# Meeting a greasy helix and an acidic loop: a minibinder against a PNPOx-family protein

The target is a pyridoxamine 5'-phosphate oxidase family protein from an alphaproteobacterium. The site sets a mixed chemical problem. Its helices offer methionine, leucine, alanine and proline, interrupted by glutamines and acidic side chains, and the loop beside them is rich in proline and aspartate. A binder has to cover the greasy patches without stranding the polar groups, and it has to answer a cluster of negative charge. These effects are all computed: a structure prediction model scores each interface and that score sets the label, with no binding assay behind it.

Target sequence: MDEQLLDQIKRILATGKDMTIATIRDDGFPQATTVSYVSDGMNIYFGCDLNAQKARNISRNNKVSLTIDLDYTDWNEIEGVSMAALAERITDPDEMQHMGQLMLEKFPQVASLIPDDPDTLTIIKVTPKVVSVLDYSKGFGHTDLVEL

Starting binder sequence: MILPLLIIFVNDDKYFLRFSEVKLEDGKIVSKKFIKSERNLTREEAKEKYKKIKEEAEKKYNQ

Predicted structure:
Amino acid sequence: MDEQLLDQIKRILATGKDMTIATIRDDGFPQATTVSYVSDGMNIYFGCDLNAQKARNISRNNKVSLTIDLDYTDWNEIEGVSMAALAERITDPDEMQHMGQLMLEKFPQVASLIPDDPDTLTIIKVTPKVVSVLDYSKGFGHTDLVEL
Amino acid sequence: MILPLLIIFVNDDKYFLRFSEVKLEDGKIVSKKFIKSERNLTREEAKEKYKKIKEEAEKKYNQ
């Protein structure tokens, strides 16, 4: 097991703020949306409206894909991940508390955005299965593949 | 900096609500304080309790 690659993935997840996640519609077309996320090690979390198309897509087909691309100035700094993953709605209050704490740590401004109607929010957990790590500091176009 | 954390969600028409405080220093949580937890609430009960806690939090953390 390449522990340096795993640590690199965790750092990329911790550094990025938005991800683009692709979910599968009932007609078979992918739907790509950009969401803010938080991470805990290899686990990824984001919130969305319970009735959002992506939430319905995930309940029907939990196979998802996502990318996180870090900002760069020079091409030799390009770094990011692309992955295949599984998504599921979480319902455990302790896991919700943990995710909320991670959210406040990463985006403290959310503390002042307490919603008036809490009824519709759902939290999705994303667990990576296959991760392609893009790292141009190792050469132009360099990628490493990690299976989990 | 001390920030409120208010968690509410629904599972099978049962509502859960939890209120806590977190203390941030240099962008990291350094302490946590549990304040209230309610479970197995009806929708109407959860909305009433949520509104009350939200008002309390706004008074405490905005003044």

The 63-residue binder has three strands followed by a helix. In the starting model, strand 1 lays L3, P4, L5, I7, I8 and F9 along the target, from A111 and P108 through L104 and M96 to P93, with I8 on P118. Strand 2 adds polar contacts, including R18 with D94 and S20 with Q97. Strand 3 brings I29 and K32 to Q101. On the helix, R43, K47 and K54 form salt bridges with the target's loop aspartates, and Y50 sits among I114, P115 and P118. Each mutant below is compared with the incumbent, the best design up to that point.

## Strand 1 on the target's helices and P118

The first mutant carries two edits in strand 1, L5Y and I7F. It ranks far lower than the starting design, which remains the incumbent. Before the change, the binder's L5 packs against G100, Q101 and L104, while I7 covers M96. Afterward the model finds no placement it trusts, so there are no new contacts to read. Both edits put a bulky aromatic ring where an aliphatic side chain had been, and one or both may simply be too large, though the pair cannot be separated.

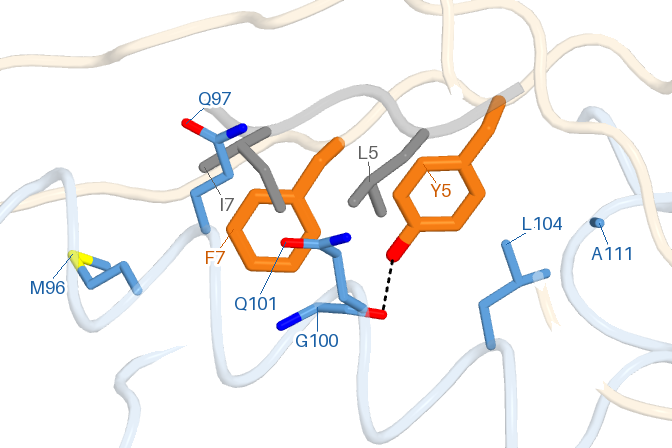
Close-up of L5Y and I7F, with the old side chains in gray, the new ones in orange and target residues M96, Q97, G100, Q101, L104 and A111 in blue. The close-ups each come from a single predicted structure, whose polar contacts are dashed; some don't hold up in repeat predictions, and the text doesn't count them.

The next mutant makes a single edit, I8H. The predicted effect is strongly negative, and the starting design stays in place. I8 rests on the target's P118, a purely hydrophobic contact, and with histidine the model loses confidence in how the binder docks. A likely reason is polarity: the imidazole ring is a poor replacement for an aliphatic side chain against proline.

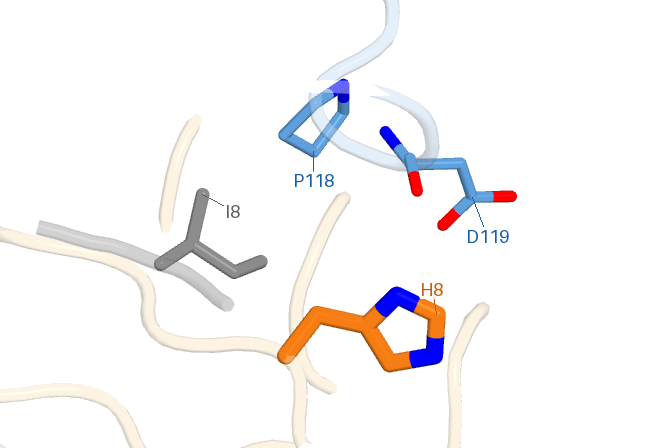
Close-up of I8H, laid onto the earlier design's pose, with target residues P118 and D119.

At the same position, I8V is expected to enhance affinity, and this mutant becomes the incumbent. V8 keeps the contact with P118 and also reaches L121. Around it, the binder's Y50 picks up D116, D117 and L121 but gives up I114, and I29 loses its packing on Q101. Valine preserves the hydrophobic character of the position; why the shorter side chain should do better is not clear from this exchange of contacts.

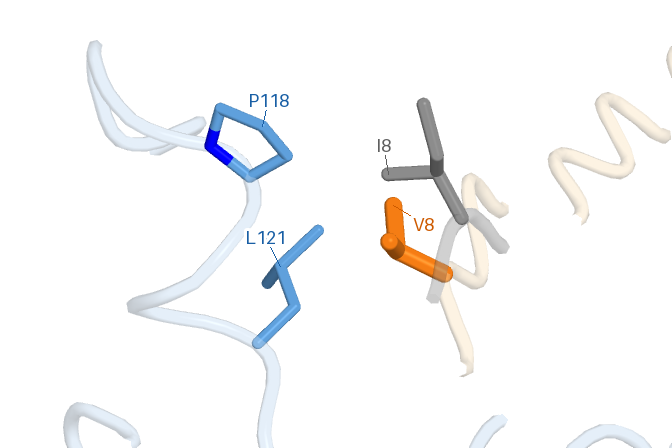
Close-up of I8V, with target residues P118 and L121.

## Strands 1 and 3 around L104 and Q101

Two edits come together here, L3T in strand 1 and K32R in strand 3. The mutant ranks lower than the incumbent, which is kept. L3 had packed on P108 and A111; T3 touches L104 and A111 instead, and the neighboring P4 loses its own contact with A111. On strand 3, K32 had only a slight contact with Q101, whereas R32 forms a hydrogen bond to it, and I29 regains packing on the same glutamine. Threonine is smaller and more polar than leucine, which may weaken the greasy end of the strand, but the share owed to each edit is unknown.

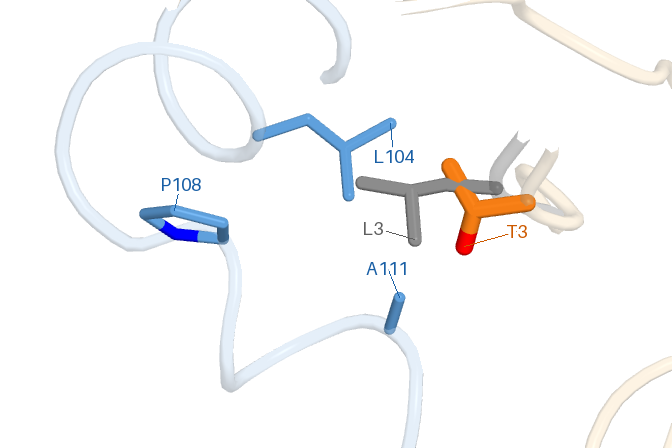
Close-up of L3T, with target residues L104, P108 and A111.

F9Y and K32V are also made as a pair, and their predicted effect is positive. Both edits are carried forward in a new incumbent. F9 had packed on T91, P93 and M96, while Y9 is left with M96 alone. V32 now packs on Q101, which K32 had hardly met. Elsewhere, Y15 gains D119, V22 gains L104 and I29 gains Q101; in exchange, V8 lets go of L121, V10 loses its backbone hydrogen bond to R89, and Y50 loses D116. Valine's lack of charge may suit close packing beside Q101, but no mutant tests either edit alone, so the gain belongs to the pair.

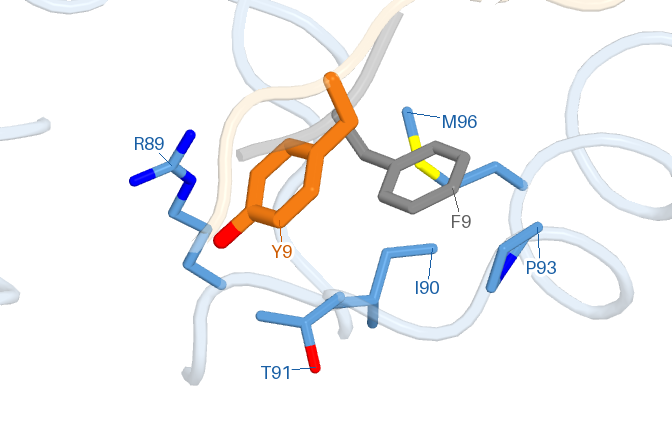
Close-up of F9Y, with target residues R89, I90, T91, P93 and M96.

## The helix at the aspartates, and strand 1 at P118

The edit R43I moves attention to the binder's helix. It ranks far lower, and the incumbent is unchanged. R43 forms salt bridges with the target's D117 and D119, and once isoleucine takes its place the predicted docking is no longer reliable. The probable reason is charge: an uncharged aliphatic side chain cannot pair with these aspartates.

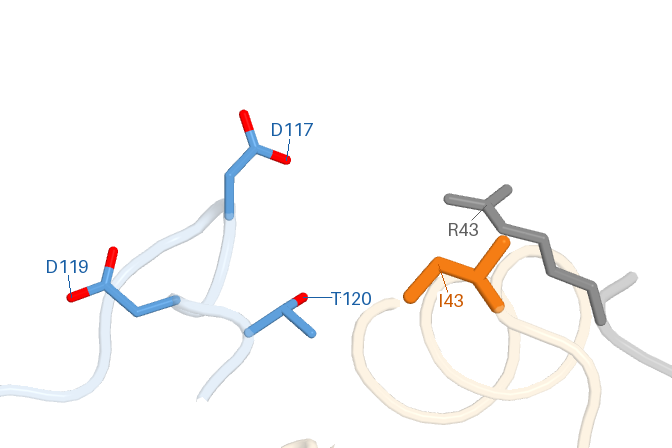
Close-up of R43I, with target residues D117, D119 and T120.

Back on strand 1, V8L is predicted to be neutral, ranking level with the incumbent, so V8 is retained. L8 packs on P118 just as V8 does. The helix's K47 gains salt bridges with D117 and D119, yet the overall prediction hardly moves. The unchanged result suggests that P118 accepts either aliphatic side chain.

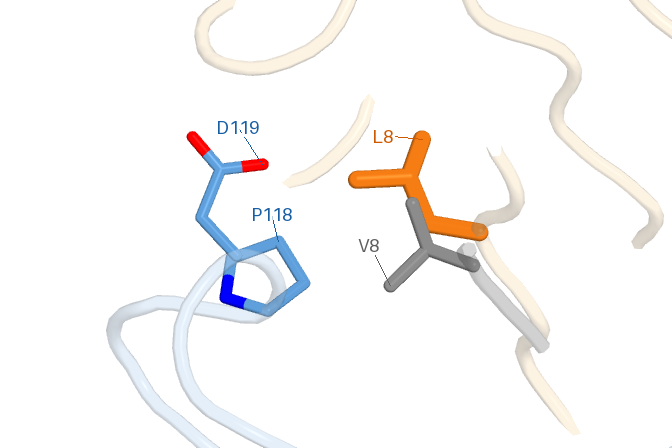
Close-up of V8L, with target residues P118 and D119.

## Strands 2 and 3, at and behind the contact surface

L17I, in strand 2, ranks higher and becomes part of the incumbent. Neither L17 nor I17 has a lasting contact with the target, and the only recorded change at the interface is a loss, as Y9 no longer packs on M96. The contacts therefore do not explain the improvement. If it is real, it may come from within the binder, since the swap keeps the side chain hydrophobic and changes only its shape.

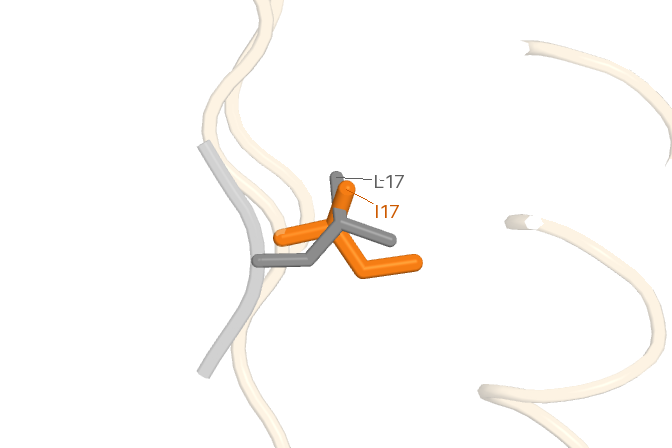
Close-up of L17I, with no target residue close enough to be drawn.

In strand 3, F34L makes no appreciable difference to the prediction, and F34 stays. The phenylalanine packs on Q97; the leucine has no steady partner on the target. Meanwhile Y9 recovers its contact with M96. One reading is that the ring's contact with a polar glutamine contributes little, or that the contact regained by Y9 makes up for it.

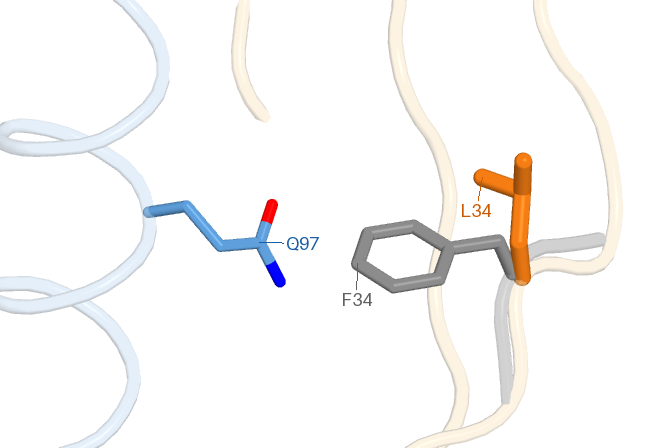
Close-up of F34L, with target residue Q97.

## Strand 1 from M96 to A111

I7W is expected to reduce affinity, and the incumbent holds. I7 packs on M96 and Q97. W7 reaches much further, touching M96, M99, G100, L121 and I123, and its side chain forms a hydrogen bond to the backbone of M96. Y9 also returns to M96. More contacts do not bring a better ranking here, perhaps because so large a side chain imposes a cost that a contact inventory does not show.

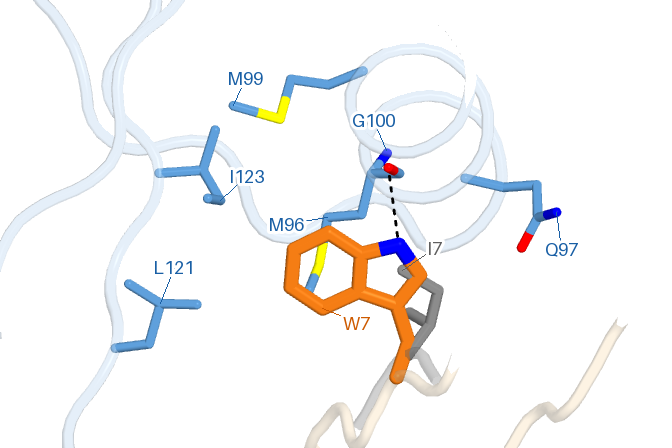
Close-up of I7W, with target residues M96, Q97, M99, G100, L121 and I123.

With L5T, the prediction falls a long way, and the edit is dropped. L5 packs on G100, Q101 and L104. In the mutant the binder adopts a different pose, with T5 touching only A111. Threonine is smaller and more polar than leucine, so it probably cannot fill the same greasy contact.

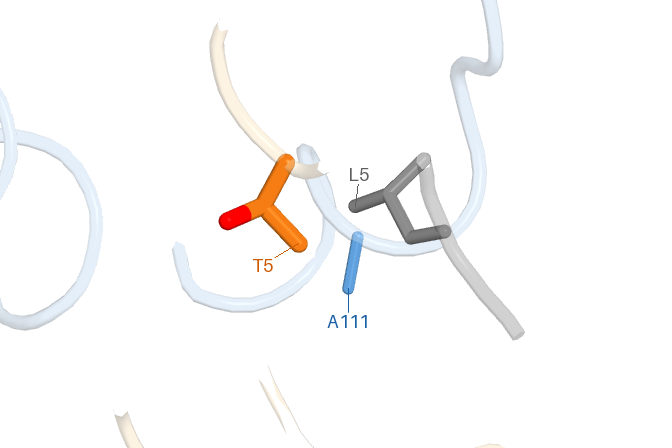
Close-up of L5T, with the old binder laid onto the new pose and target residue A111.

The next mutant joins L3M to Y9R. Its predicted effect is strongly negative, leaving the incumbent as it was. L3 packs on L104, P108 and A111, and Y9 packs on P93. With both replaced, the model offers no dependable arrangement. Methionine is still hydrophobic, whereas arginine trades an aromatic ring for a positive charge, which makes Y9R the more drastic change chemically; even so, this mutant cannot assign the blame.

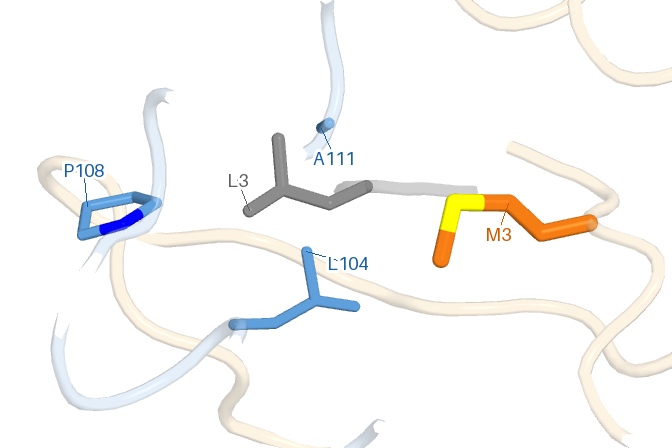
Close-up of L3M, laid onto the earlier design's pose, with target residues L104, P108 and A111.

## Strand 1 and the helix together, then K54

L5A and Y50R pair a strand edit with a helix edit. The mutant ranks far below the incumbent, which stands. L5 supplies its usual packing on G100, Q101 and L104, while Y50 packs on P115 and P118 and uses its side chain to hydrogen-bond to the backbone of P115. Neither replacement leaves a pose that can be trusted. Alanine is much smaller than leucine, and arginine lacks tyrosine's aromatic ring, so either loss could matter; the two are not separated.

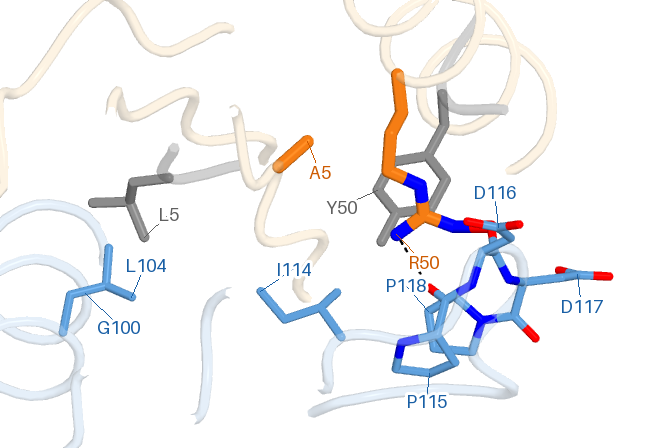
Close-up of Y50R and L5A, with target residues G100, L104, I114, P115, D116, D117 and P118.

Further along the helix, K54Y is expected to reduce affinity sharply, and K54 is kept. The lysine forms a salt bridge with D116 and packs on I114, P115 and D116. In the mutant the pose shifts: Y54 packs on A111 and its side chain hydrogen-bonds to that residue's backbone, P4 loses A111, and Y50 loses its hydrogen bond to the backbone of P115. Tyrosine carries no positive charge, so the pairing with D116 cannot be replaced, which probably accounts for much of the drop.

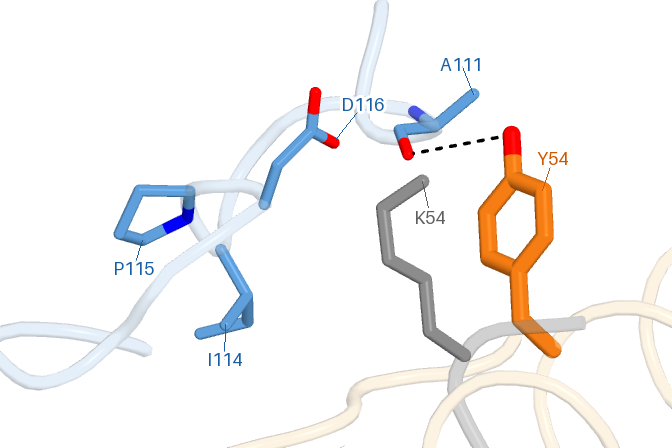
Close-up of K54Y, with target residues A111, I114, P115 and D116.

## Strand 3 at E105 and strand 1 at P93

I29T, in strand 3, ranks about level with the incumbent, and I29 remains. The isoleucine packs on Q101 and E105, and its backbone hydrogen-bonds to E105. T29 keeps that backbone bond and adds a hydrogen bond from its side chain to E105, in place of the packing. L6 gains I114 and Y50 gains D116, while L5 loses Q101. A plausible balance is that threonine's polar contact with the glutamate offsets the hydrophobic contact given up.

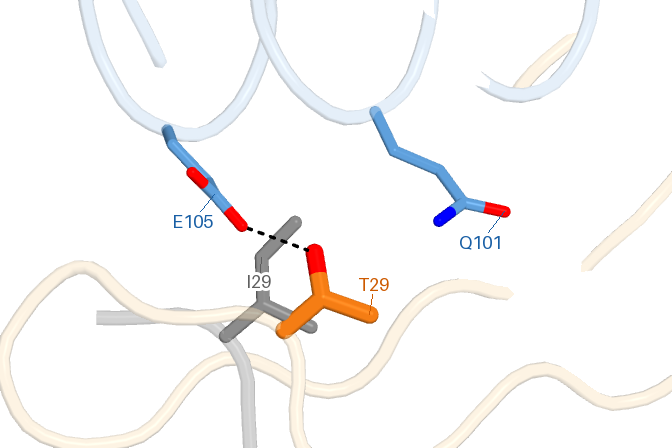
Close-up of I29T, with target residues Q101 and E105.

Y9D alters strand 1 where it meets P93. It ranks far lower, and the tyrosine is retained. Y9 packs on P93, and with aspartate in its place the model cannot dock the binder with confidence. Aspartate is small and negatively charged, and probably cannot stand in for an aromatic ring against proline.

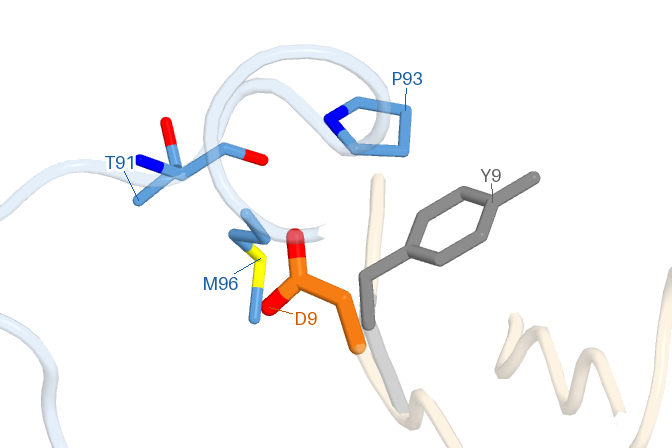
Close-up of Y9D, laid onto the earlier design's pose, with target residues T91, P93 and M96.

## The helix's basic residues, and V8 on P118

R43Y and K54E change two basic residues of the helix at once. The predicted effect is strongly negative, and the incumbent is untouched. R43 forms a salt bridge with D119, and K54 forms one with D116 while packing on I114, P115 and D116. No reliable pose survives the double change. Both positive charges are gone, and E54 would bring a negative charge toward an already acidic loop, so repulsion is a likely contributor, though the shares of the two edits are not resolved.

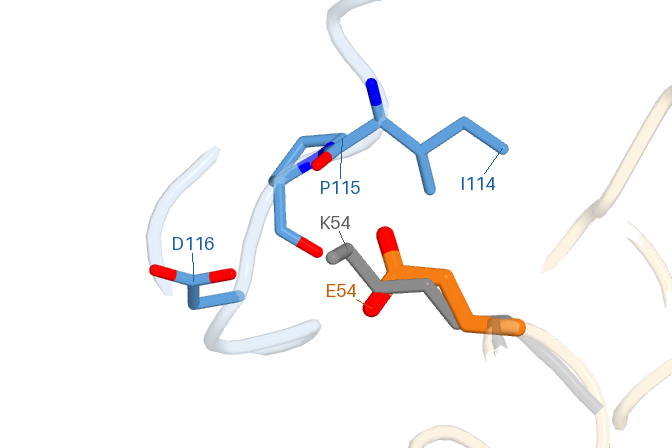
Close-up of K54E, laid onto the earlier design's pose, with target residues I114, P115 and D116.

V8I puts the starting residue back at position 8. The mutant ranks on a par with the incumbent, so V8 stays. Isoleucine packs on P118, as valine does. The advantage valine showed in the starting background does not reappear here, which suggests that it depends on the surrounding sequence.

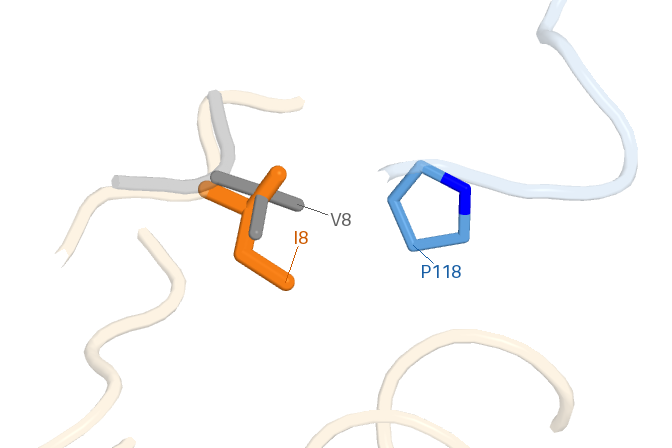
Close-up of V8I, with target residue P118.

## The finished interface

The best design carries I8V, F9Y, L17I and K32V, and it ranks far higher than the starting binder, with an interface the model predicts confidently.

Final binder sequence: MILPLLIVYVNDDKYFIRFSEVKLEDGKIVSVKFIKSERNLTREEAKEKYKKIKEEAEKKYNQ

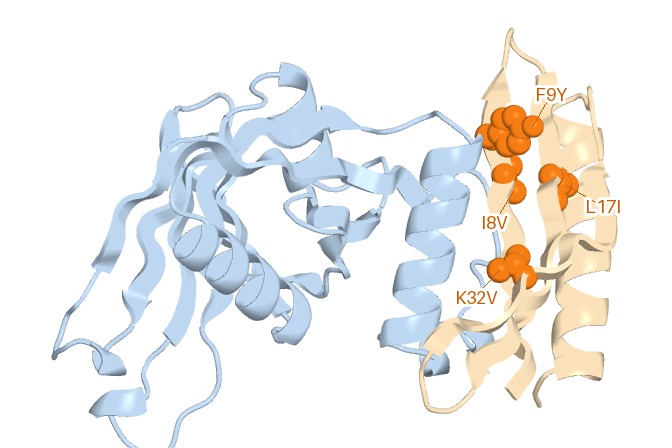
The whole final complex, with the target in pale blue, the binder in pale orange and the side chains that differ from the start as orange spheres.

## What this target wants from a binder

The predictions favor a hydrophobic strand along the target's helices. Position 5 is the clearest case: leucine covers G100, Q101 and L104, and threonine alone is strongly disfavored there. The tyrosine and alanine mutants also fall far, but each carries a second edit. At position 7, isoleucine suits M96 and Q97 better than tryptophan, despite the latter's many contacts. Position 3 appears to want leucine against L104, P108 and A111, with the caveat that both of its edits were tested in company.

Facing P118, position 8 should be aliphatic. Valine, leucine and isoleucine rank alike in the later background, while histidine is strongly disfavored in the original one. Position 9 calls for an aromatic side chain near P93: aspartate is strongly disfavored, and whether tyrosine improves on phenylalanine is unsettled because F9Y arrived with K32V. That pair also leaves valine at position 32 as a promising but unproven choice beside Q101.

The acidic loop calls for positive charge from the helix. Arginine at 43, facing D119, and lysine at 54, facing D116, each lose heavily when replaced singly by a neutral side chain, and the predictions give no encouragement to placing a negative charge there. Y50, between P115 and P118, looks useful, but its only edit came with L5A.

Other positions are more forgiving. Position 29 tolerates isoleucine or threonine near E105, and position 34 tolerates phenylalanine or leucine near Q97. L17I is a reminder that a residue without target contacts can still shift the prediction. Above all, the predictions favor keeping the strand greasy and well sized and the helix basic, and they warn against judging an edit by the number of contacts it adds.